# Fitting a minibinder to a Paenibacillus plasmid stabilization protein

The site on this Paenibacillus plasmid stabilization protein posed a mixed chemical problem. It combined a strand with backbone groups available for hydrogen bonding, a helical surface rich in valine and leucine, and a scattering of asparagines and basic residues. A binder had to cover the greasy parts without leaving buried polar groups unpaired.

Target sequence: MGKDPKVQKEANDLIAKFLAGNKNPGLRTGTKNLFKNISYLRGEEGARVFFRMEKGEMVILAKANKHNEQAVIDVLTKLYK

Starting minibinder, 79 residues: QYFFSSNFDFGDVAIVYDKKDELIAIVPLTKDDGSSFFVPVERKNGKFVPIESLKGKTLTDSDRARAYAIAEDFFDQLQ

All structures and binding outcomes described here were computed, and none was measured.

At the start, the binder's first strand paired with target L61 through Y17, while binder V16, I24, I26 and F38 lay against the helical surface. Binder D12 reached target N65 and N68, and binder K19 met target Y80. Below, target residues are always marked as such, and all others belong to the binder.

## Round 1: K to L at position 19

The variant with K to L at position 19 was predicted to associate less readily than the starting design. In this loop just past the first strand, leucine kept lysine's backbone hydrogen bond and contact with target Y80, but the binder shifted. Hydrocarbon alone was apparently a poor replacement for a flexible, charged side chain.

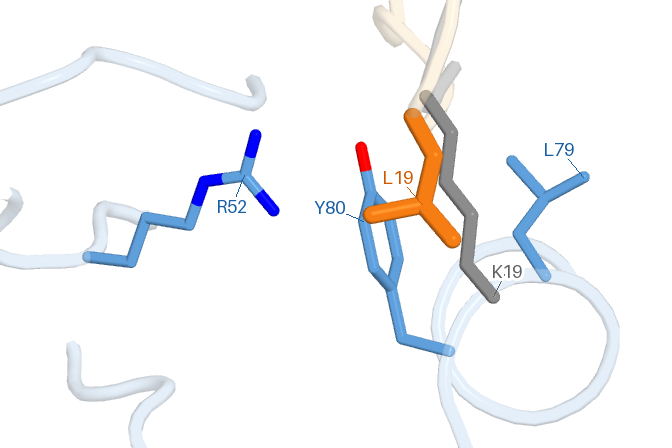
K to L at position 19 near target R52, L79 and Y80, with the old side chain gray, the new one orange and target residues blue. Dashes in these pictures mark polar contacts in a single prediction; the text follows the consensus of the predictions, so the two can differ.

## Round 2: K to Y at position 19

With K to Y at position 19, the modelled grip on the target loosened sharply. The binder could no longer be placed reliably, so there were no new contacts to interpret. A rigid ring may have fitted badly where lysine had lain against target Y80.

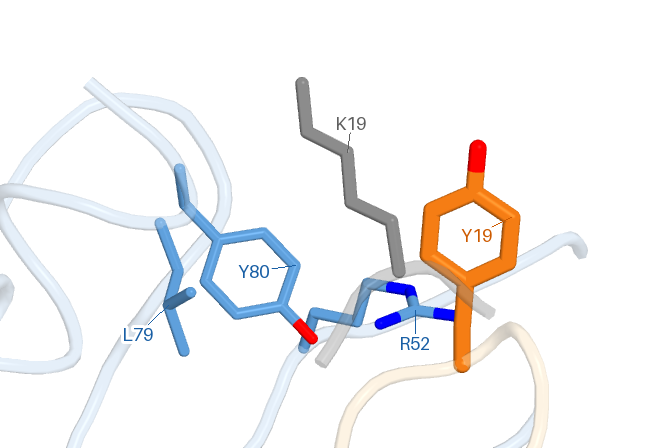
K to Y at position 19, laid onto the earlier design's pose, with target R52, L79 and Y80.

## Round 3: A to D at position 14

Changing A to D at position 14 gave a much weaker predicted binder, with no dependable placement. The alanine, in the first strand, had only grazed target K63, N68 and V72. Aspartate probably brought too much bulk, or a poorly solvated charge, into that space despite the nearby lysine.

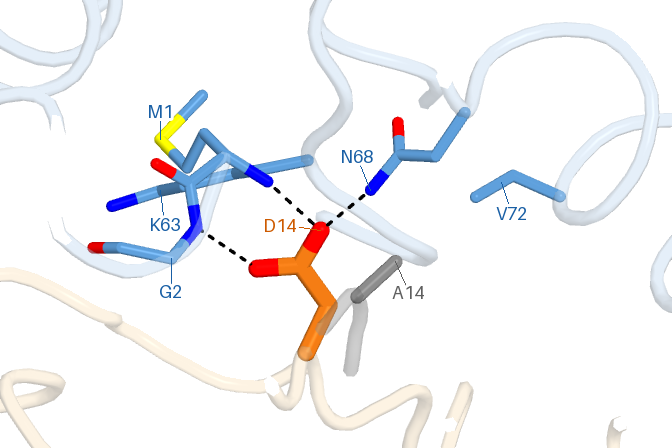
A to D at position 14, with target K63, N68 and V72.

## Round 4: Y to W at position 17, D to E at position 18

Together, Y to W at position 17 and D to E at position 18 were expected to weaken the complex greatly. These first-strand positions kept their respective contacts with target L61 and L79, but both lost their backbone hydrogen bonds to target Y80. K19 also came away from that tyrosine as the binder moved.

New contacts from N7 to target Q8 and from P40 to target V75 did not compensate. Losing target Y80 was a plausible cause, although neither mutation could be blamed individually.

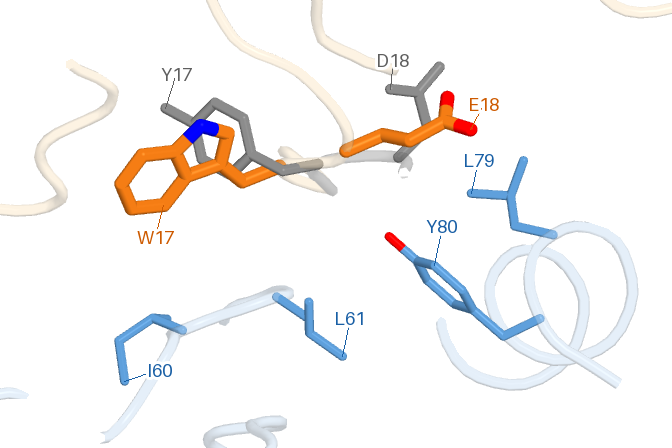
Y to W at position 17 and D to E at position 18, with target I60, L61, L79 and Y80.

## Round 5: Q to L at position 77

Q to L at position 77 seemed to leave predicted affinity about intact. Neither side chain at this helix position made lasting contact with the target, which may explain the indifference. G11 gained a backbone hydrogen bond to target N65, but the mutation was not kept.

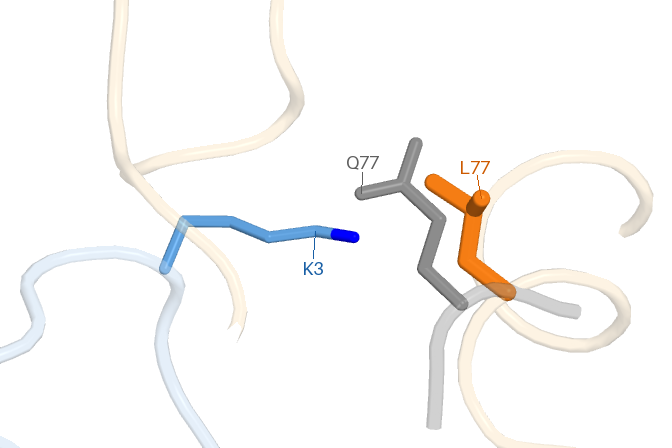
Q to L at position 77, with target K3.

## Round 6: F to Y at position 74

Following F to Y at position 74, computed binding was essentially unaltered. Phenylalanine had rested against target M1 from the binder's helix, whereas tyrosine only brushed target G2. That particular contact with the methionine appeared dispensable, and the starting design remained the best so far.

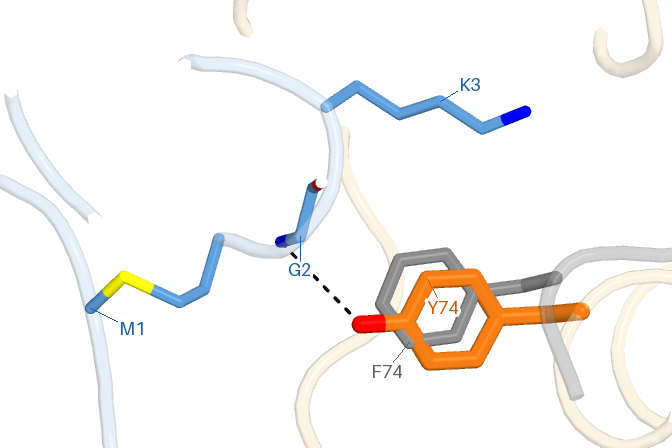
F to Y at position 74, with target M1, G2 and K3.

## Round 7: A to L at position 14

The variant carrying A to L at position 14 was predicted to associate far less readily, and its position on the target was uncertain. Since neutral leucine fared as poorly as aspartate, size became the likelier difficulty beside target K63, N68 and V72.

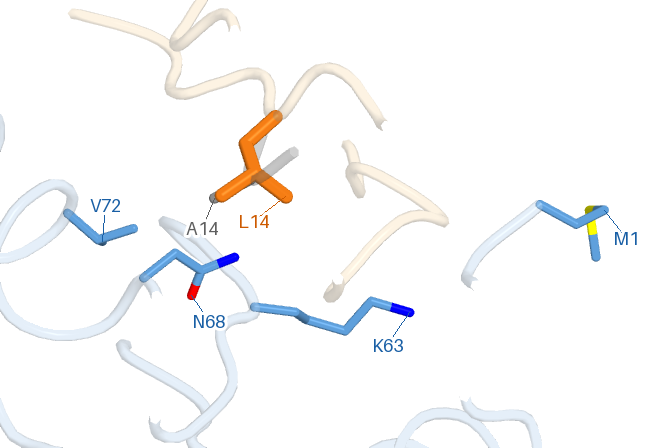
A to L at position 14, with target M1, K63, N68 and V72.

## Round 8: F to H at position 3, F to D at position 38

With F to H at position 3 and F to D at position 38, the predicted grip loosened. Loop residue F3 had scarcely reached target K3. In the shifted complex, histidine lay against target E57 and V59 and paired its backbone with target M58, while Y2 found target L19 and F4 found target I15 and I60.

In the third strand, however, D38 kept phenylalanine's contact with target A71 but lost target N68, and D12 lost its hydrogen bond to target N65. These losses may have outweighed the gains, though the mutations were not tested separately.

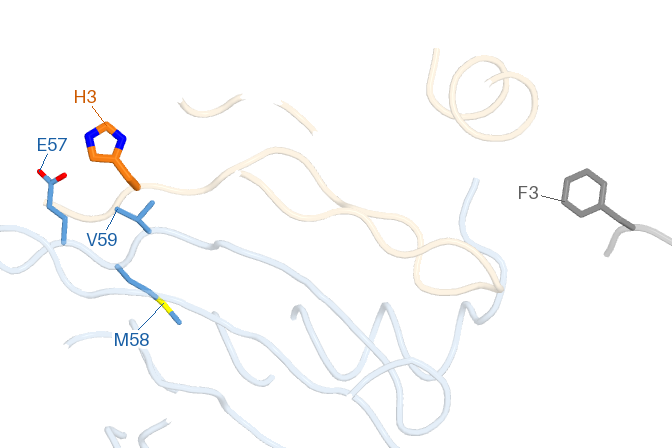
F to H at position 3, with the old binder laid onto the new pose beside target E57, M58 and V59.

## Round 9: D to W at position 12

D to W at position 12 made a far weaker predicted binder than the best design so far, with no trustworthy bound arrangement. The loop aspartate had hydrogen bonded to target N65 and formed a backbone hydrogen bond with target N68. A bulky indole presumably could not reproduce that compact polar fit.

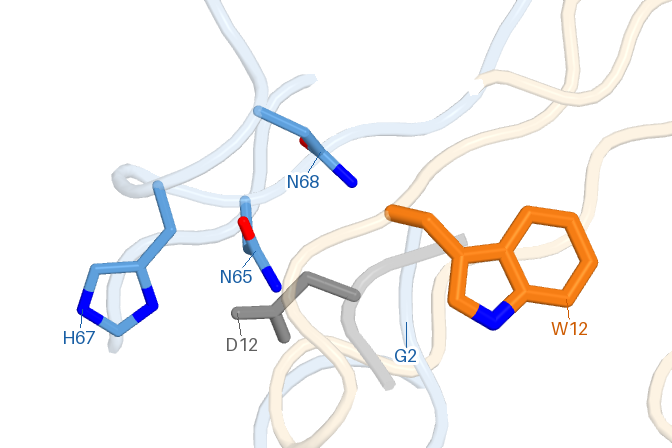
D to W at position 12, laid onto the earlier design's pose, with target N65, H67 and N68.

## Round 10: A to G at position 14, F to R at position 74

Combining A to G at position 14 with F to R at position 74 was expected to weaken the complex severely. One mutation removed a methyl group near target V72, and the other put a charge where a ring had met target M1. Without a reliable model of the complex, contacts could not tell which mattered.

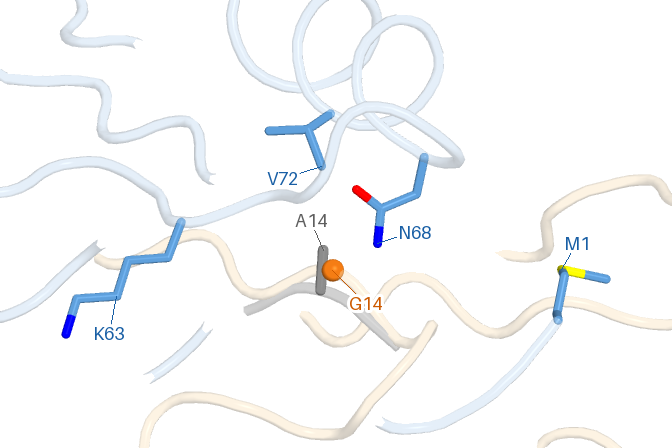
A to G at position 14 in the double mutant, with target M1, K63, N68 and V72.

## Round 11: A to G at position 14

On its own, A to G at position 14 seemed to enhance predicted affinity, giving a new best design so far. Like alanine, glycine only skimmed target K63, N68 and V72, but the binder settled differently. Q1 gained a hydrogen bond to the backbone of target I60, F4 a backbone hydrogen bond to target N12, and S6 a contact with target K9. Meanwhile, I24 left target L79 and I26 left target A71.

Removing the methyl group probably let the strand seat better, consistent with the poor showing of larger residues. The result also implicated R74 in the previous round's loss, at least alongside this glycine.

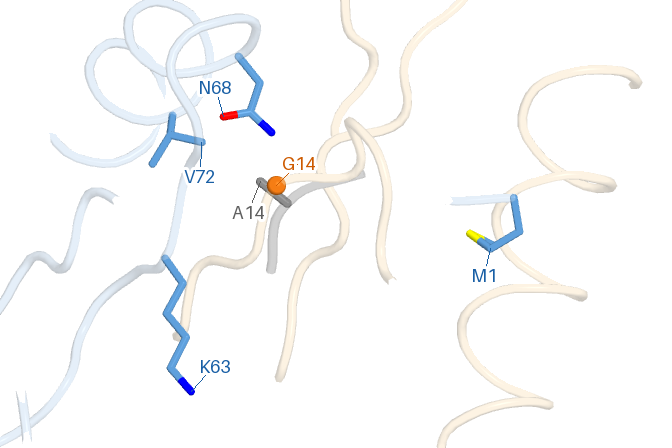
A to G at position 14, with target M1, K63, N68 and V72.

## Round 12: D to Q at position 12, Y to H at position 17

Following D to Q at position 12 and Y to H at position 17, computed binding was reduced relative to the G14 design. Histidine preserved tyrosine's contacts with target L61 and Y80. Glutamine kept the backbone hydrogen bond to target N68 but lost aspartate's hydrogen bond to target N65 and its contact with target H67.

The newly gained contacts of Q1, F4 and S6 also disappeared. The local losses pointed toward position 12, without excluding a cost from histidine.

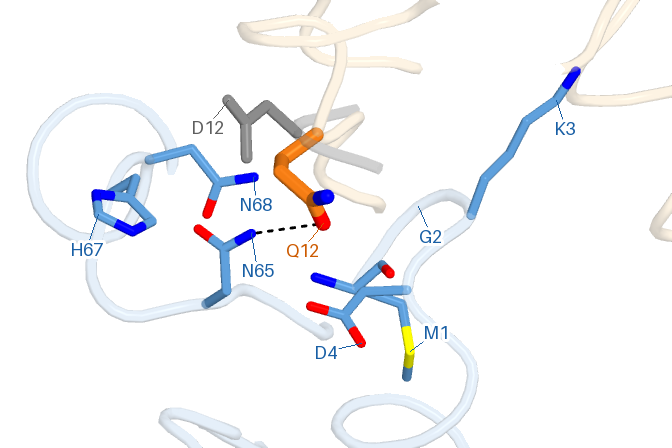
D to Q at position 12, with target N65, H67 and N68.

## Round 13: D to S at position 12

The variant with D to S at position 12 was predicted to associate much less readily and could not be positioned with confidence. Serine may have been too short to reach target N65 and H67. Taken with tryptophan and glutamine, it suggested that this spot favored both aspartate's length and its carboxylate.

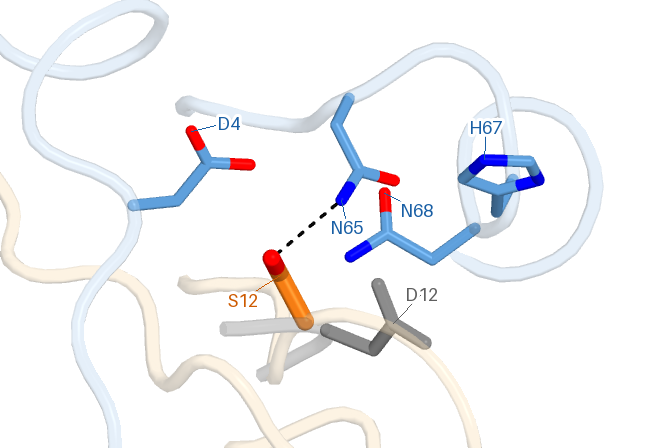
D to S at position 12, with target D4, N65, H67 and N68.

## Round 14: K to R at position 19, K to S at position 55

With K to R at position 19 and K to S at position 55, the modelled grip tightened, and both mutations were carried forward with G14. Arginine retained lysine's contacts with target Y80 and added hydrogen bonds to the backbone of target L79 and Y80, despite approaching the like charge of target R52. Loop residue S55, like the lysine before it, hardly met target K78.

Elsewhere, D18 lost contact with target L79, as did P40 with target V75. A guanidinium group is well suited to bridging backbone carbonyls, making arginine the likelier contributor, but no variant isolated it.

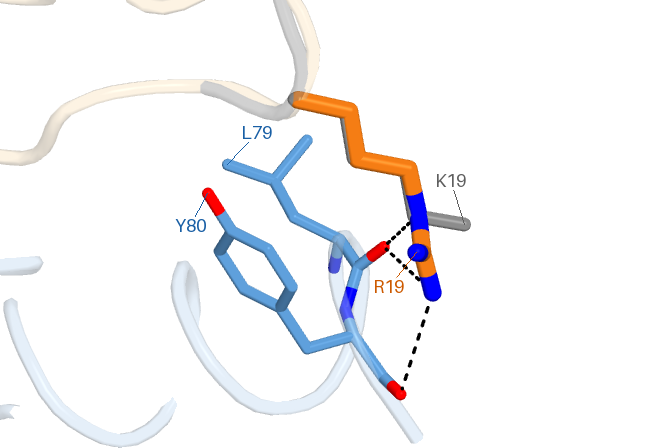
K to R at position 19, with target L79 and Y80.

## Round 15: G to R at position 11

As a variant of the best design so far, G to R at position 11 was a much weaker predicted binder. The loop glycine had paired backbone to backbone with target G2 and K3. Arginine exchanged that pairing for contact with target K3 and a backbone hydrogen bond to target N65, while R19 lost its bond to the backbone of target Y80. A side chain apparently disturbed the loop's close approach.

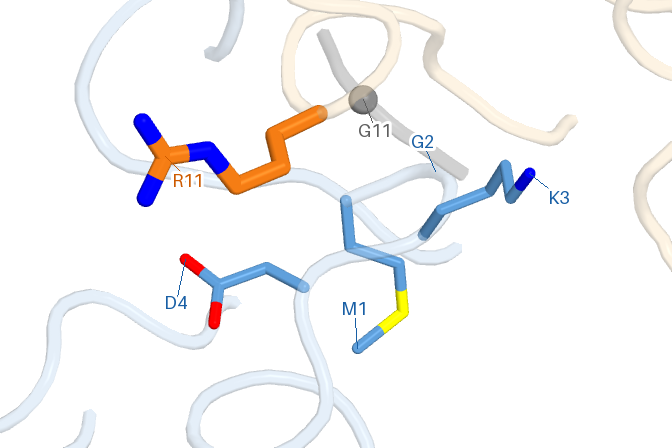
G to R at position 11, with target M1, G2, K3 and D4.

## Round 16: G to L at position 11

G to L at position 11 was expected to weaken the complex greatly. Leucine leaned on target K3 without glycine's backbone pairing, F10 left target Q8, and R19 again lost its bond to the backbone of target Y80. With charged and neutral replacements both costly, glycine's small size or backbone freedom was probably what counted.

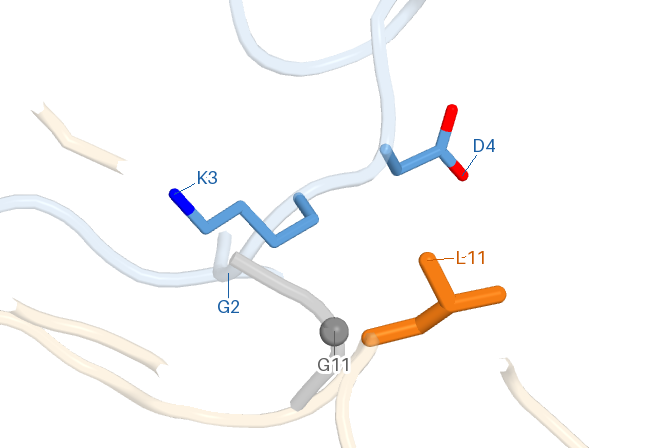
G to L at position 11, with target G2, K3 and D4.

## Round 17: Y to A at position 17, L to V at position 54

Y to A at position 17 with L to V at position 54 seemed to diminish predicted affinity. Alanine kept the backbone hydrogen bonds to target L61 and Y80 but lost tyrosine's packing against that leucine. In its loop, V54 stayed on target K78 and traded target L79 for V75.

F4 gained contacts with target I60, L61 and A62, which did not offset the change. Smaller side chains may have covered the target's leucines less well, though their separate effects remained unknown.

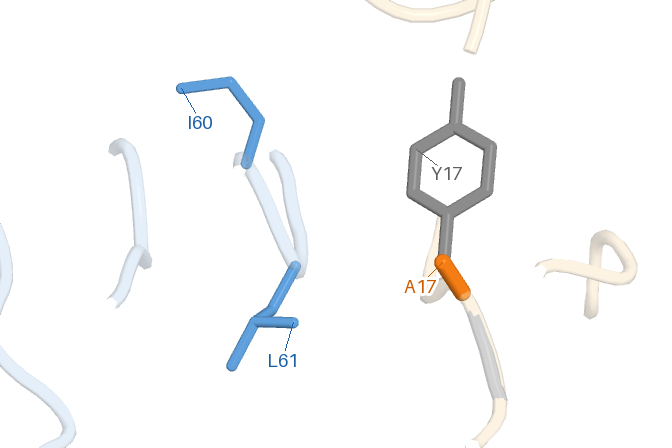
Y to A at position 17, with target I60 and L61.

## The final design and what the target favors

The best design overall came from round 14 and was predicted to bind far better than the start. It carried A to G at position 14, K to R at position 19 and K to S at position 55.

Final sequence: QYFFSSNFDFGDVGIVYDRKDELIAIVPLTKDDGSSFFVPVERKNGKFVPIESLSGKTLTDSDRARAYAIAEDFFDQLQ

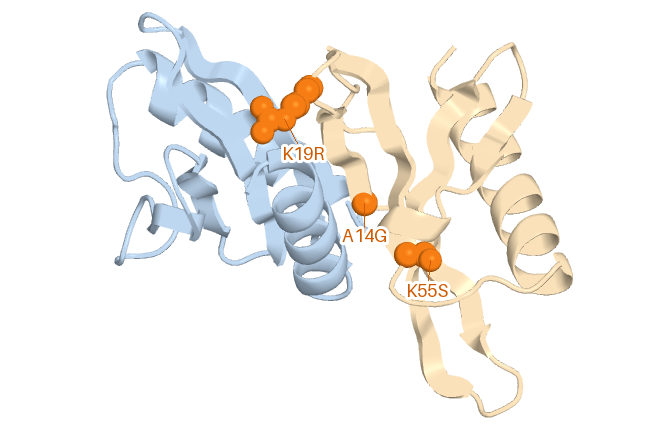
The final complex, with the target pale blue, the binder pale orange and side chains that differ from the start as orange spheres.

Backbone pairing carried much of this confidently modelled interface: G11 with target G2 and K3, V13 with target M1, I15 with target K63, and Y17 with target L61. Hydrophobic V16, I26, F38 and L54 covered the helical surface from target N68 to L79, while F4, F8 and F10 engaged the region around target Q8 and N12.

The predictions favored glycine at positions 11 and 14, aspartate at 12 facing target N65, and a long, positively charged hydrogen bond donor at 19 beside target Y80. They also favored keeping Y17, D18, F38 and L54, although that evidence came from paired mutations. Leucine at 77 and tyrosine at 74 were tolerated without benefit. The changes to avoid, by these predictions, were added bulk at 11 or 14, loss of the carboxylate at 12, a greasy or aromatic residue at 19, and probably arginine at 74.